# Shaping a helical minibinder for a fibronectin type III-like domain

The target is a fibronectin type III-like domain-containing protein from Bacteroidota, and this sequence may be just one domain of it: MYPFGYGLSYTTFAYSNLKVYPDTIQPDGKVTVSVDVKNTGKRDGQDVVQLYLRDVYSSVTTPRKNLKGFSRVSIKAGDTKTVTFELTSDELSLWNRQMKNVVEPGDFVVMVGSNSANLTLKKKFTVIGQ

The starting design is a 74-residue minibinder: QRARLESIEVVGVRIRFNAGSLSDLIRAFNALEDAYERQEPSLSPAERAAFDRAFERLFDLMDEAKRERERRRR

The predicted pose of the binder on its target:
Amino acid sequence: MYPFGYGLSYTTFAYSNLKVYPDTIQPDGKVTVSVDVKNTGKRDGQDVVQLYLRDVYSSVTTPRKNLKGFSRVSIKAGDTKTVTFELTSDELSLWNRQMKNVVEPGDFVVMVGSNSANLTLKKKFTVIGQ
Amino acid sequence: QRARLESIEVVGVRIRFNAGSLSDLIRAFNALEDAYERQEPSLSPAERAAFDRAFERLFDLMDEAKRERERRRR
């Protein structure tokens, strides 16, 4: 079954080995996300690897997943590539009710897949507060 | 290079953006995602295909903008 989403591919991809580290950071810290993407079909192809975040604790009323990273990769049939993303305050911050751009403590869910409708791998990290 | 105001209109949703700005393209993408999630249960196959084309256009623009930023930074 071909994944739904953005653009059709003549090959298929499988995601595995999602790593999110460290799993706990300070607000000004950095989280590294890596994932393996295998071309499981018989044709070479490109995949757009998408990283979404969901802010579990949310101080605002609109909990949703937000695209925070993407990478277009070319993978030969049968090959696997590792894709890496870095998340910092640029990706984690929000504008609070006081109009300050801050990283709030709490849990974040990293979701990775080939489109927003087919996010197959998820892992959590935590921003600790004072 | 410069402010390039473009828009996407799909299934009653209109999203405007500056195609020269990676951050604005990402904002537009996330807005389209929100619209898709709200409508997805009721979308026809044709309407879903229209959303797919809109997302593909935004990804192409974002990928191009990302490459342009990288070239300028060497």

The site combines target strand residues, including Val48, Gln50, Tyr52, Leu67, Phe70 and Arg72, with loops bearing Pro63, Arg64, Lys65 and Ser116. The target's N-terminal stretch lies alongside. The binder meets this surface with two helices, and each variant is built on the current lead and compared with it. All structures and effects on binding here are computational predictions, not measurements.

## 1. E33L and D63V

E33L with D63V ranks better than the starting design and becomes the current lead. On helix 1, Glu33 hydrogen-bonded to target Tyr6, Tyr52 and Ser116; leucine instead rests against Tyr52 and Lys65. On helix 2, valine trades Asp63's salt bridge with target Arg72 for contact with Phe70. Nonpolar side chains may suit these spots because they are cheaper to bury than carboxylates, though neither change can be credited separately.

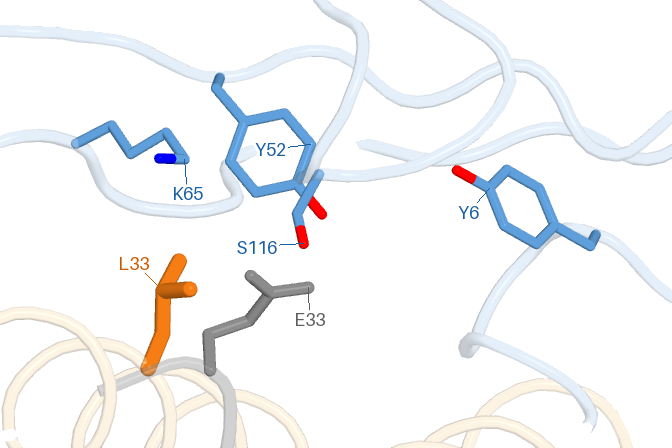
E33L beside target Tyr6, Tyr52, Lys65 and Ser116, with the old side chain gray, the new one orange and target residues blue. These views use one predicted model apiece and draw its polar contacts as dashes; the discussion ignores those that don't recur across predictions.

## 2. D34A and V63A

Together, D34A and V63A are predicted to diminish binding, so the lead stays. Alanine at 34 on helix 1 loses the aspartate's contact with target Pro63, and alanine at 63 only grazes target Phe70. Binder Ile26 also leaves that ring. The methyl groups are probably too short to cover these surfaces.

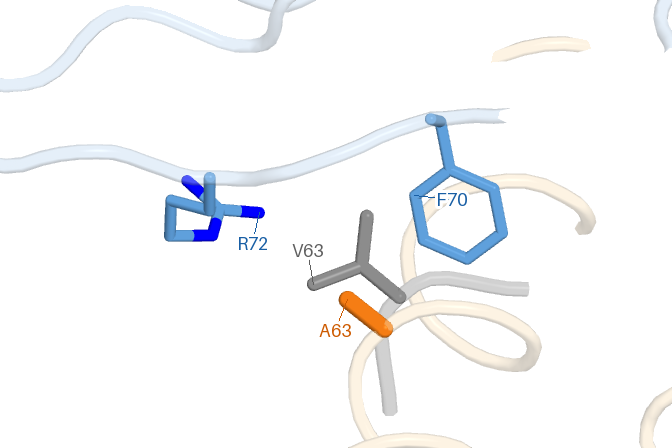
V63A with target Phe70 and Arg72.

## 3. F29N and F55L

The variant carrying F29N and F55L ranks far worse and is dropped. In the lead, Phe29 on helix 1 lies against target Phe4, Tyr52 and Leu67, while Phe55 on helix 2 also meets Phe4. The variant cannot be placed reliably, so its contacts are unknown. A small, polar asparagine plausibly makes a poor substitute for a ring among such hydrophobic neighbours.

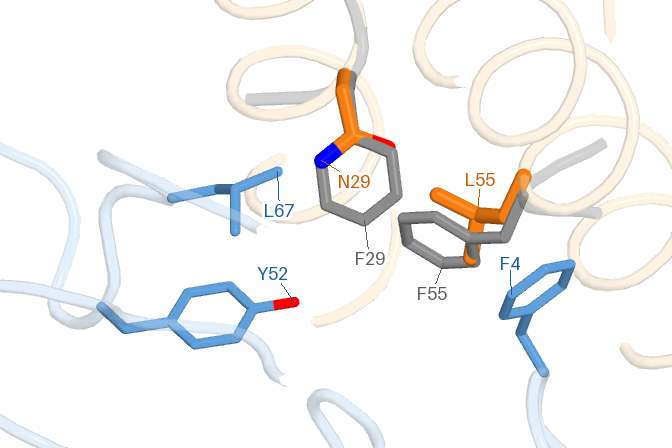
F29N and F55L with target Phe4, Tyr52 and Leu67.

## 4. L33T and E56L

Pairing L33T with E56L is expected to hurt, and neither is kept. Again the model finds no dependable arrangement. Leu33 had contacted target Tyr52 and Lys65, whereas Glu56 on helix 2 only brushed target Phe4. The shorter, more polar threonine is therefore the likelier cause, although the pair cannot be separated.

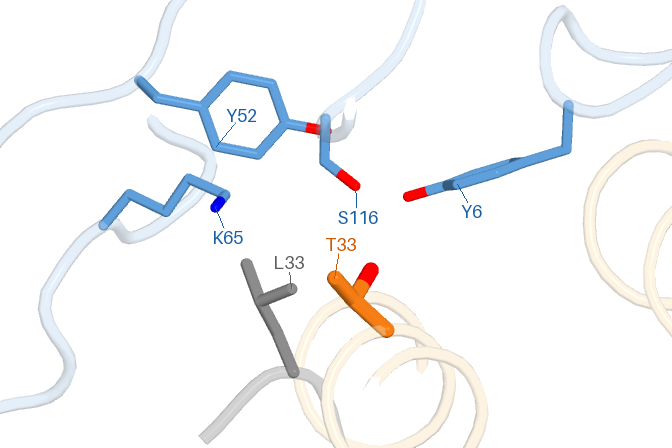
L33T with target Tyr6, Tyr52, Lys65 and Ser116.

## 5. F29V and K66S

F29V plus K66S ranks lower, leaving the lead in place. Valine still reaches target Leu67 but loses Phe4 and Tyr52. On helix 2, Lys66 lay along target Phe70 and hydrogen-bonded to its backbone; serine hardly reaches it. Both side chains shrink, and the lost coverage could explain the decline.

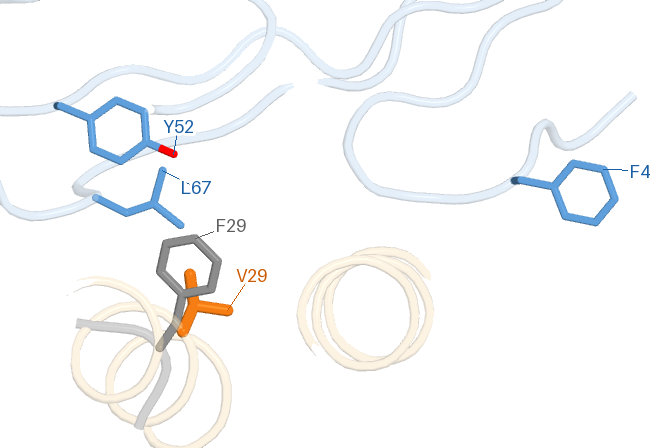
F29V with target Phe4, Tyr52 and Leu67.

## 6. L22M and E56V

The combination of L22M and E56V is predicted to be deleterious and is set aside. On helix 1, methionine meets target Phe70 just as leucine did, and valine at 56 stays as marginal to target Phe4 as glutamate was. These contacts do not explain the result. Elsewhere, binder Ile26, Glu37 and Phe59 lose touch with target Phe70, Arg64 and Phe4, respectively, which may indicate a subtly poorer fit.

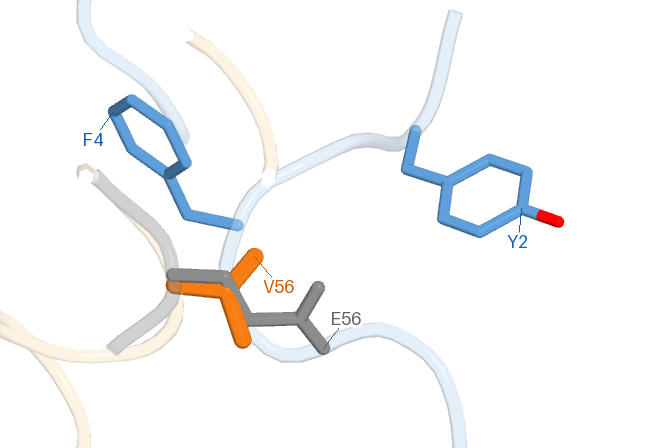
E56V with target Tyr2 and Phe4.

## 7. D52E and E56D

D52E with E56D is predicted to be neutral, and the lead is unchanged. Both helix 2 positions keep their negative charge. Glutamate at 52 touches target Pro3 as aspartate did, while aspartate at 56 skims target Phe4 and Gly5. Side-chain length seems to matter little at this edge.

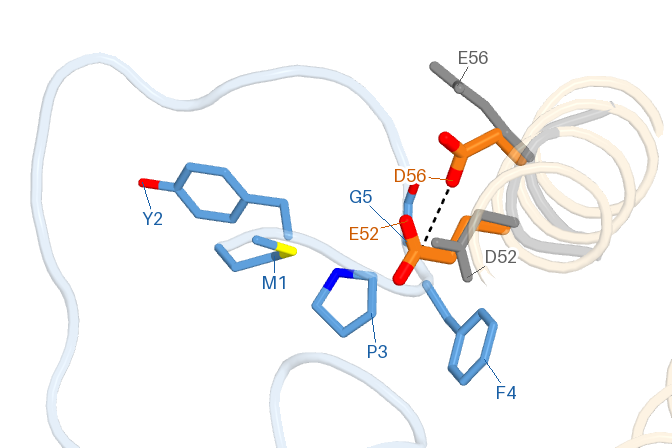
D52E and E56D beside target residues Met1 through Gly5.

## 8. L33F and V63D

With L33F and V63D, the design ranks worse and is not pursued. Phenylalanine keeps target Tyr52 and Lys65 and adds Ser116. Aspartate at 63 gives up target Phe70 for its original salt bridge to Arg72, which binder Asp60 also engages. However, the binder settles differently, losing contacts made by its Ile26, Asp34 and Glu37. The salt bridges apparently do not compensate, and either change could be responsible.

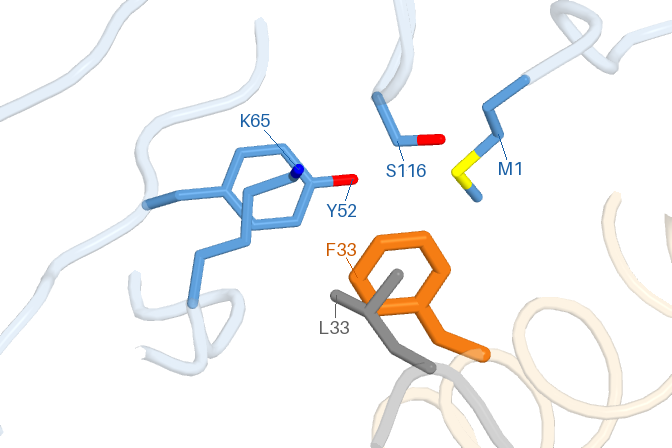
L33F with target Met1, Tyr52, Lys65 and Ser116.

## 9. I26F and N30L

Introducing I26F and N30L on helix 1 gives a variant that ranks far lower and is discarded. No trustworthy binding arrangement emerges. In the lead, Ile26 contacts target Phe70, while Asn30 sits against target Asn66 and Leu67 and hydrogen-bonds to the Leu67 backbone. Leucine cannot make that bond, so it may leave a backbone group covered without a partner.

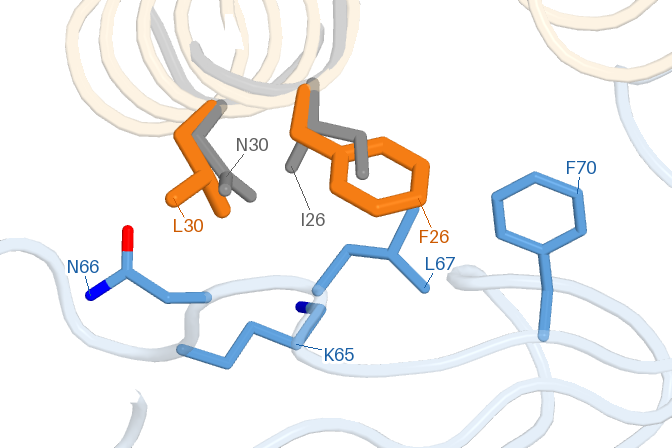
N30L and I26F, laid onto the earlier design's pose, with target Lys65, Asn66, Leu67 and Phe70.

## 10. L22W and L33R

L22W and L33R together are predicted to diminish binding sharply, so the lead stands. The variant's placement is too uncertain to read. Tryptophan may crowd the spot where Leu22 met target Phe70, and arginine brings positive charge to where Leu33 touched target Tyr52 and Lys65.

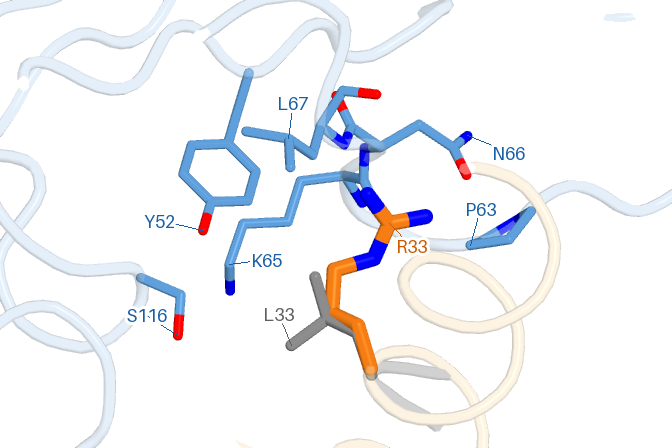
L33R, laid onto the earlier design's pose, with target Tyr52, Pro63, Lys65, Asn66, Leu67 and Ser116.

## 11. D52E

On its own, D52E ranks about level with the lead and is not adopted. Its contact moves from target Pro3 to Tyr2, and binder Glu37 gains a salt bridge to target Arg64. As in variant 7, either acid seems acceptable here.

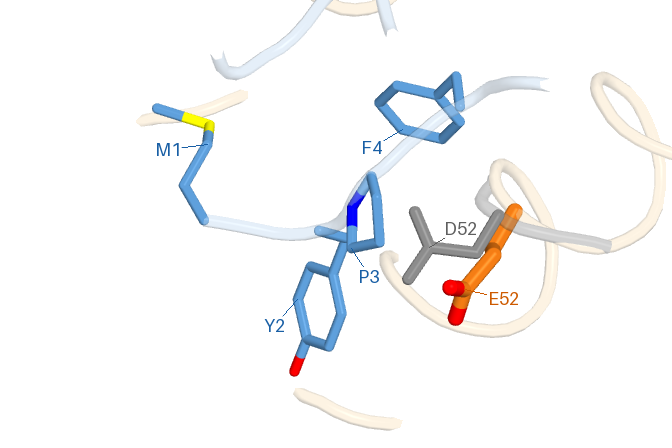
D52E with target Met1, Tyr2, Pro3 and Phe4.

## 12. I26F and L33R

Combining I26F with L33R is expected to hurt, and the lead is retained. Phenylalanine spreads across target Leu67, Lys68 and Phe70, but binder Leu22 loses Phe70. Arginine leaves target Tyr52 and hydrogen-bonds to the Lys65 backbone, at the likely cost of bringing two positive charges together. Because this variant can still be placed, N30L and L22W become stronger suspects for the steep falls in variants 9 and 10.

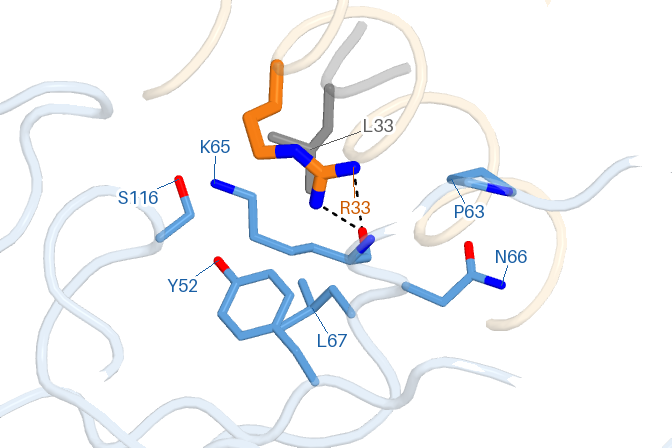
L33R with target Tyr52, Pro63, Lys65, Asn66, Leu67 and Ser116.

## 13. F29Y and F55E

The pair F29Y and F55E ranks worse and goes no further. The binder moves on the target, and tyrosine retains Leu67 but neither Phe4 nor Tyr52. Glutamate at 55 makes no lasting contact where phenylalanine had met target Phe4. A charge in this formerly hydrophobic spot may unsettle the packing around it.

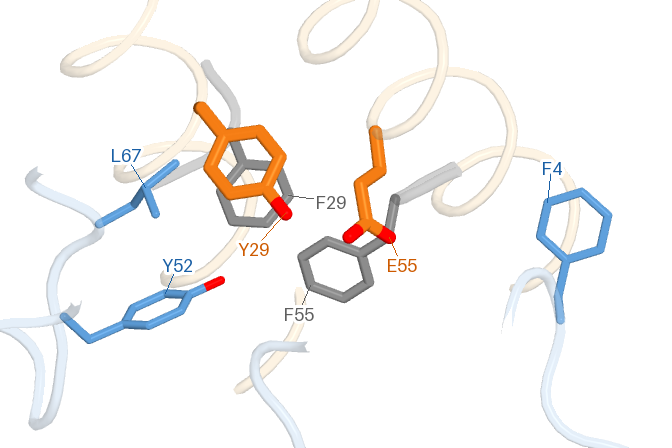
F29Y and F55E with target Phe4, Tyr52 and Leu67.

## 14. I26M

I26M leaves predicted binding essentially unchanged and is not carried forward. Methionine exchanges isoleucine's contact with target Phe70 for Leu67 and Lys68. A flexible nonpolar side chain seems able to find a comparable resting place nearby.

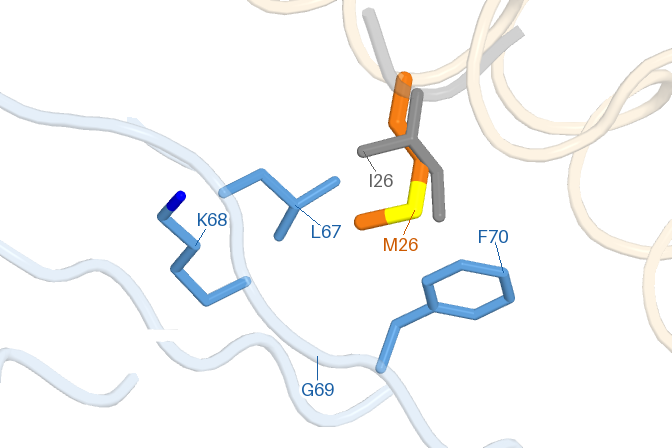
I26M with target Leu67, Lys68, Gly69 and Phe70.

## 15. F29Y

Taken alone, F29Y is predicted to be neutral, so the lead keeps phenylalanine. Tyrosine preserves the contacts with target Phe4, Tyr52 and Leu67 and adds a hydrogen bond to Tyr52, without evident benefit. Its tolerance here points to F55E, alone or in combination, as the trouble in variant 13.

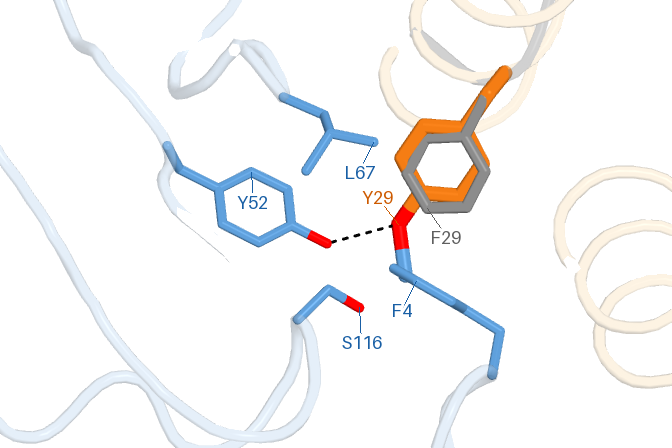
F29Y with target Phe4, Tyr52, Leu67 and Ser116.

## 16. N30Y and D52W

A variant with N30Y and D52W ranks far worse and is abandoned. The model cannot settle on how it would sit. Tryptophan adds bulk where binder Asp52 touched target Pro3, and tyrosine is unlikely to reproduce Asn30's bond to the target Leu67 backbone. The echo of variant 9 suggests that Asn30 matters, though it is never changed alone.

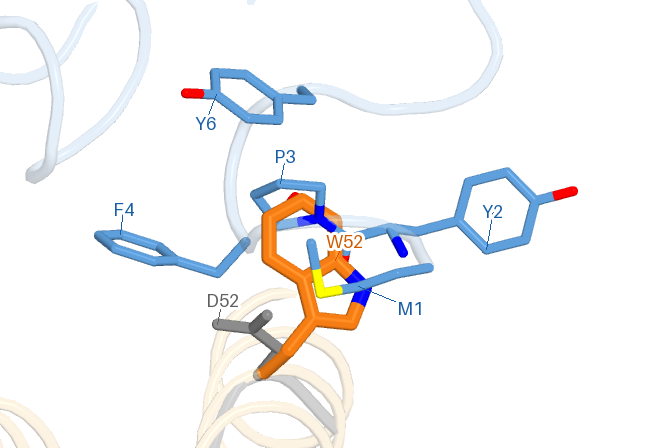
D52W, laid onto the earlier design's pose, with target Met1, Tyr2, Pro3, Phe4 and Tyr6.

## 17. F29H and F59I

F29H with F59I is predicted to boost binding, and this variant becomes the current lead. Histidine lets go of target Phe4, keeps Leu67 and hydrogen-bonds to Tyr52. On helix 2, Phe59 had spanned target Phe4, Val48, Gln50 and Phe70; isoleucine concentrates on Val48. Binder Val63 now also reaches target Val48 and Arg72, so the smaller residues may let helix 2 seat more closely. Neither change is isolated, and variant 15 cautions against crediting the hydrogen bond alone.

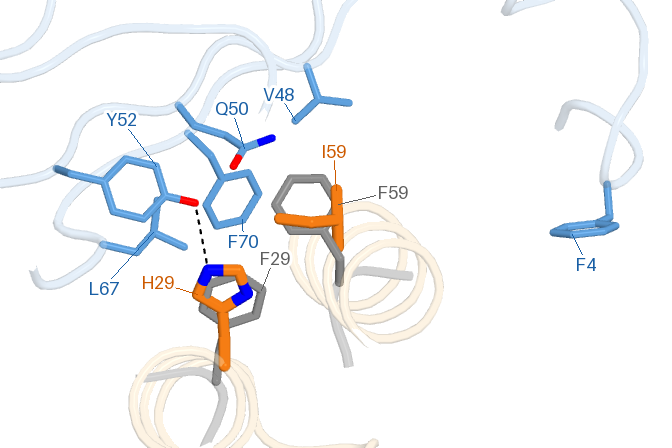
F59I and F29H with target Phe4, Val48, Gln50, Tyr52, Leu67 and Phe70.

## 18. F55L

F55L ranks higher and is kept. In the lead it is made from, Phe55 only just reaches target Ser116, and leucine does the same, so direct contacts do not explain the gain. Binder Glu37 newly leans against target Lys65, perhaps through a small adjustment of the helices. The result also suggests that F29N drove the decline in variant 3, although the surrounding residues now differ.

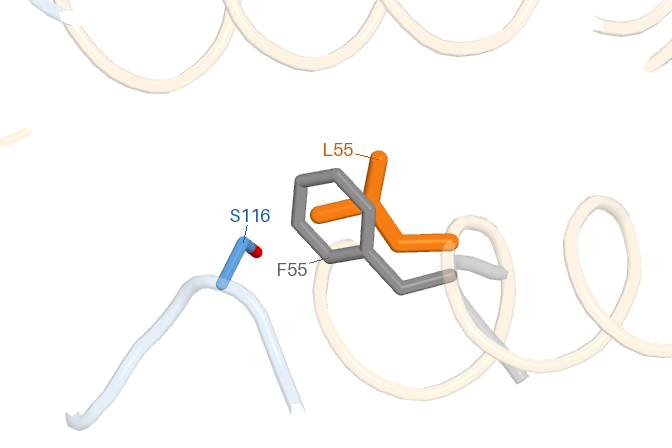
F55L with target Ser116.

## The resulting design

Variant 18 is the best overall, carrying F29H, E33L, F55L, F59I and D63V. It ranks far better than the start, and its interface is predicted with confidence: QRARLESIEVVGVRIRFNAGSLSDLIRAHNALLDAYERQEPSLSPAERAAFDRALERLIDLMVEAKRERERRRR

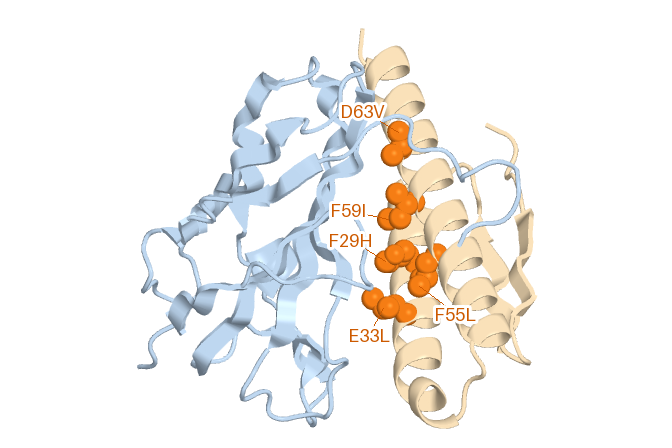
The whole final complex, with the target pale blue, the binder pale orange and side chains that differ from the start as orange spheres.

## What this target wants from a binder

The predictions favor moderately sized nonpolar side chains over the target's strands. Binder Leu22, Met62, Val63 and the aliphatic stem of Lys66 gather around target Phe70, Ile59 covers Val48 and Gln50, and Leu33 lies on Tyr52 and Lys65. At binder position 29, they favor a ring that reaches target Tyr52 and Leu67, with histidine in the best design. Leucine is preferred at 55 in that setting.

Polar groups appear most useful where they have specific partners. Binder Asn30 bonds to the target Leu67 backbone, Asp34 touches Pro63, and Glu37 and Glu40 form salt bridges with Lys65 and Arg64, respectively. Conservative swaps at binder positions 26 and 52 make little predicted difference.

The predictions disfavor replacing binder Asn30, putting small side chains at 29, 33, 63 or 66, and placing tryptophan at 22, arginine at 33 or glutamate at 55. These warnings come from paired changes and so remain inferences. More broadly, an extra hydrogen bond or salt bridge does not reliably raise a design's rank on this surface, where well-fitted packing seems to count for more.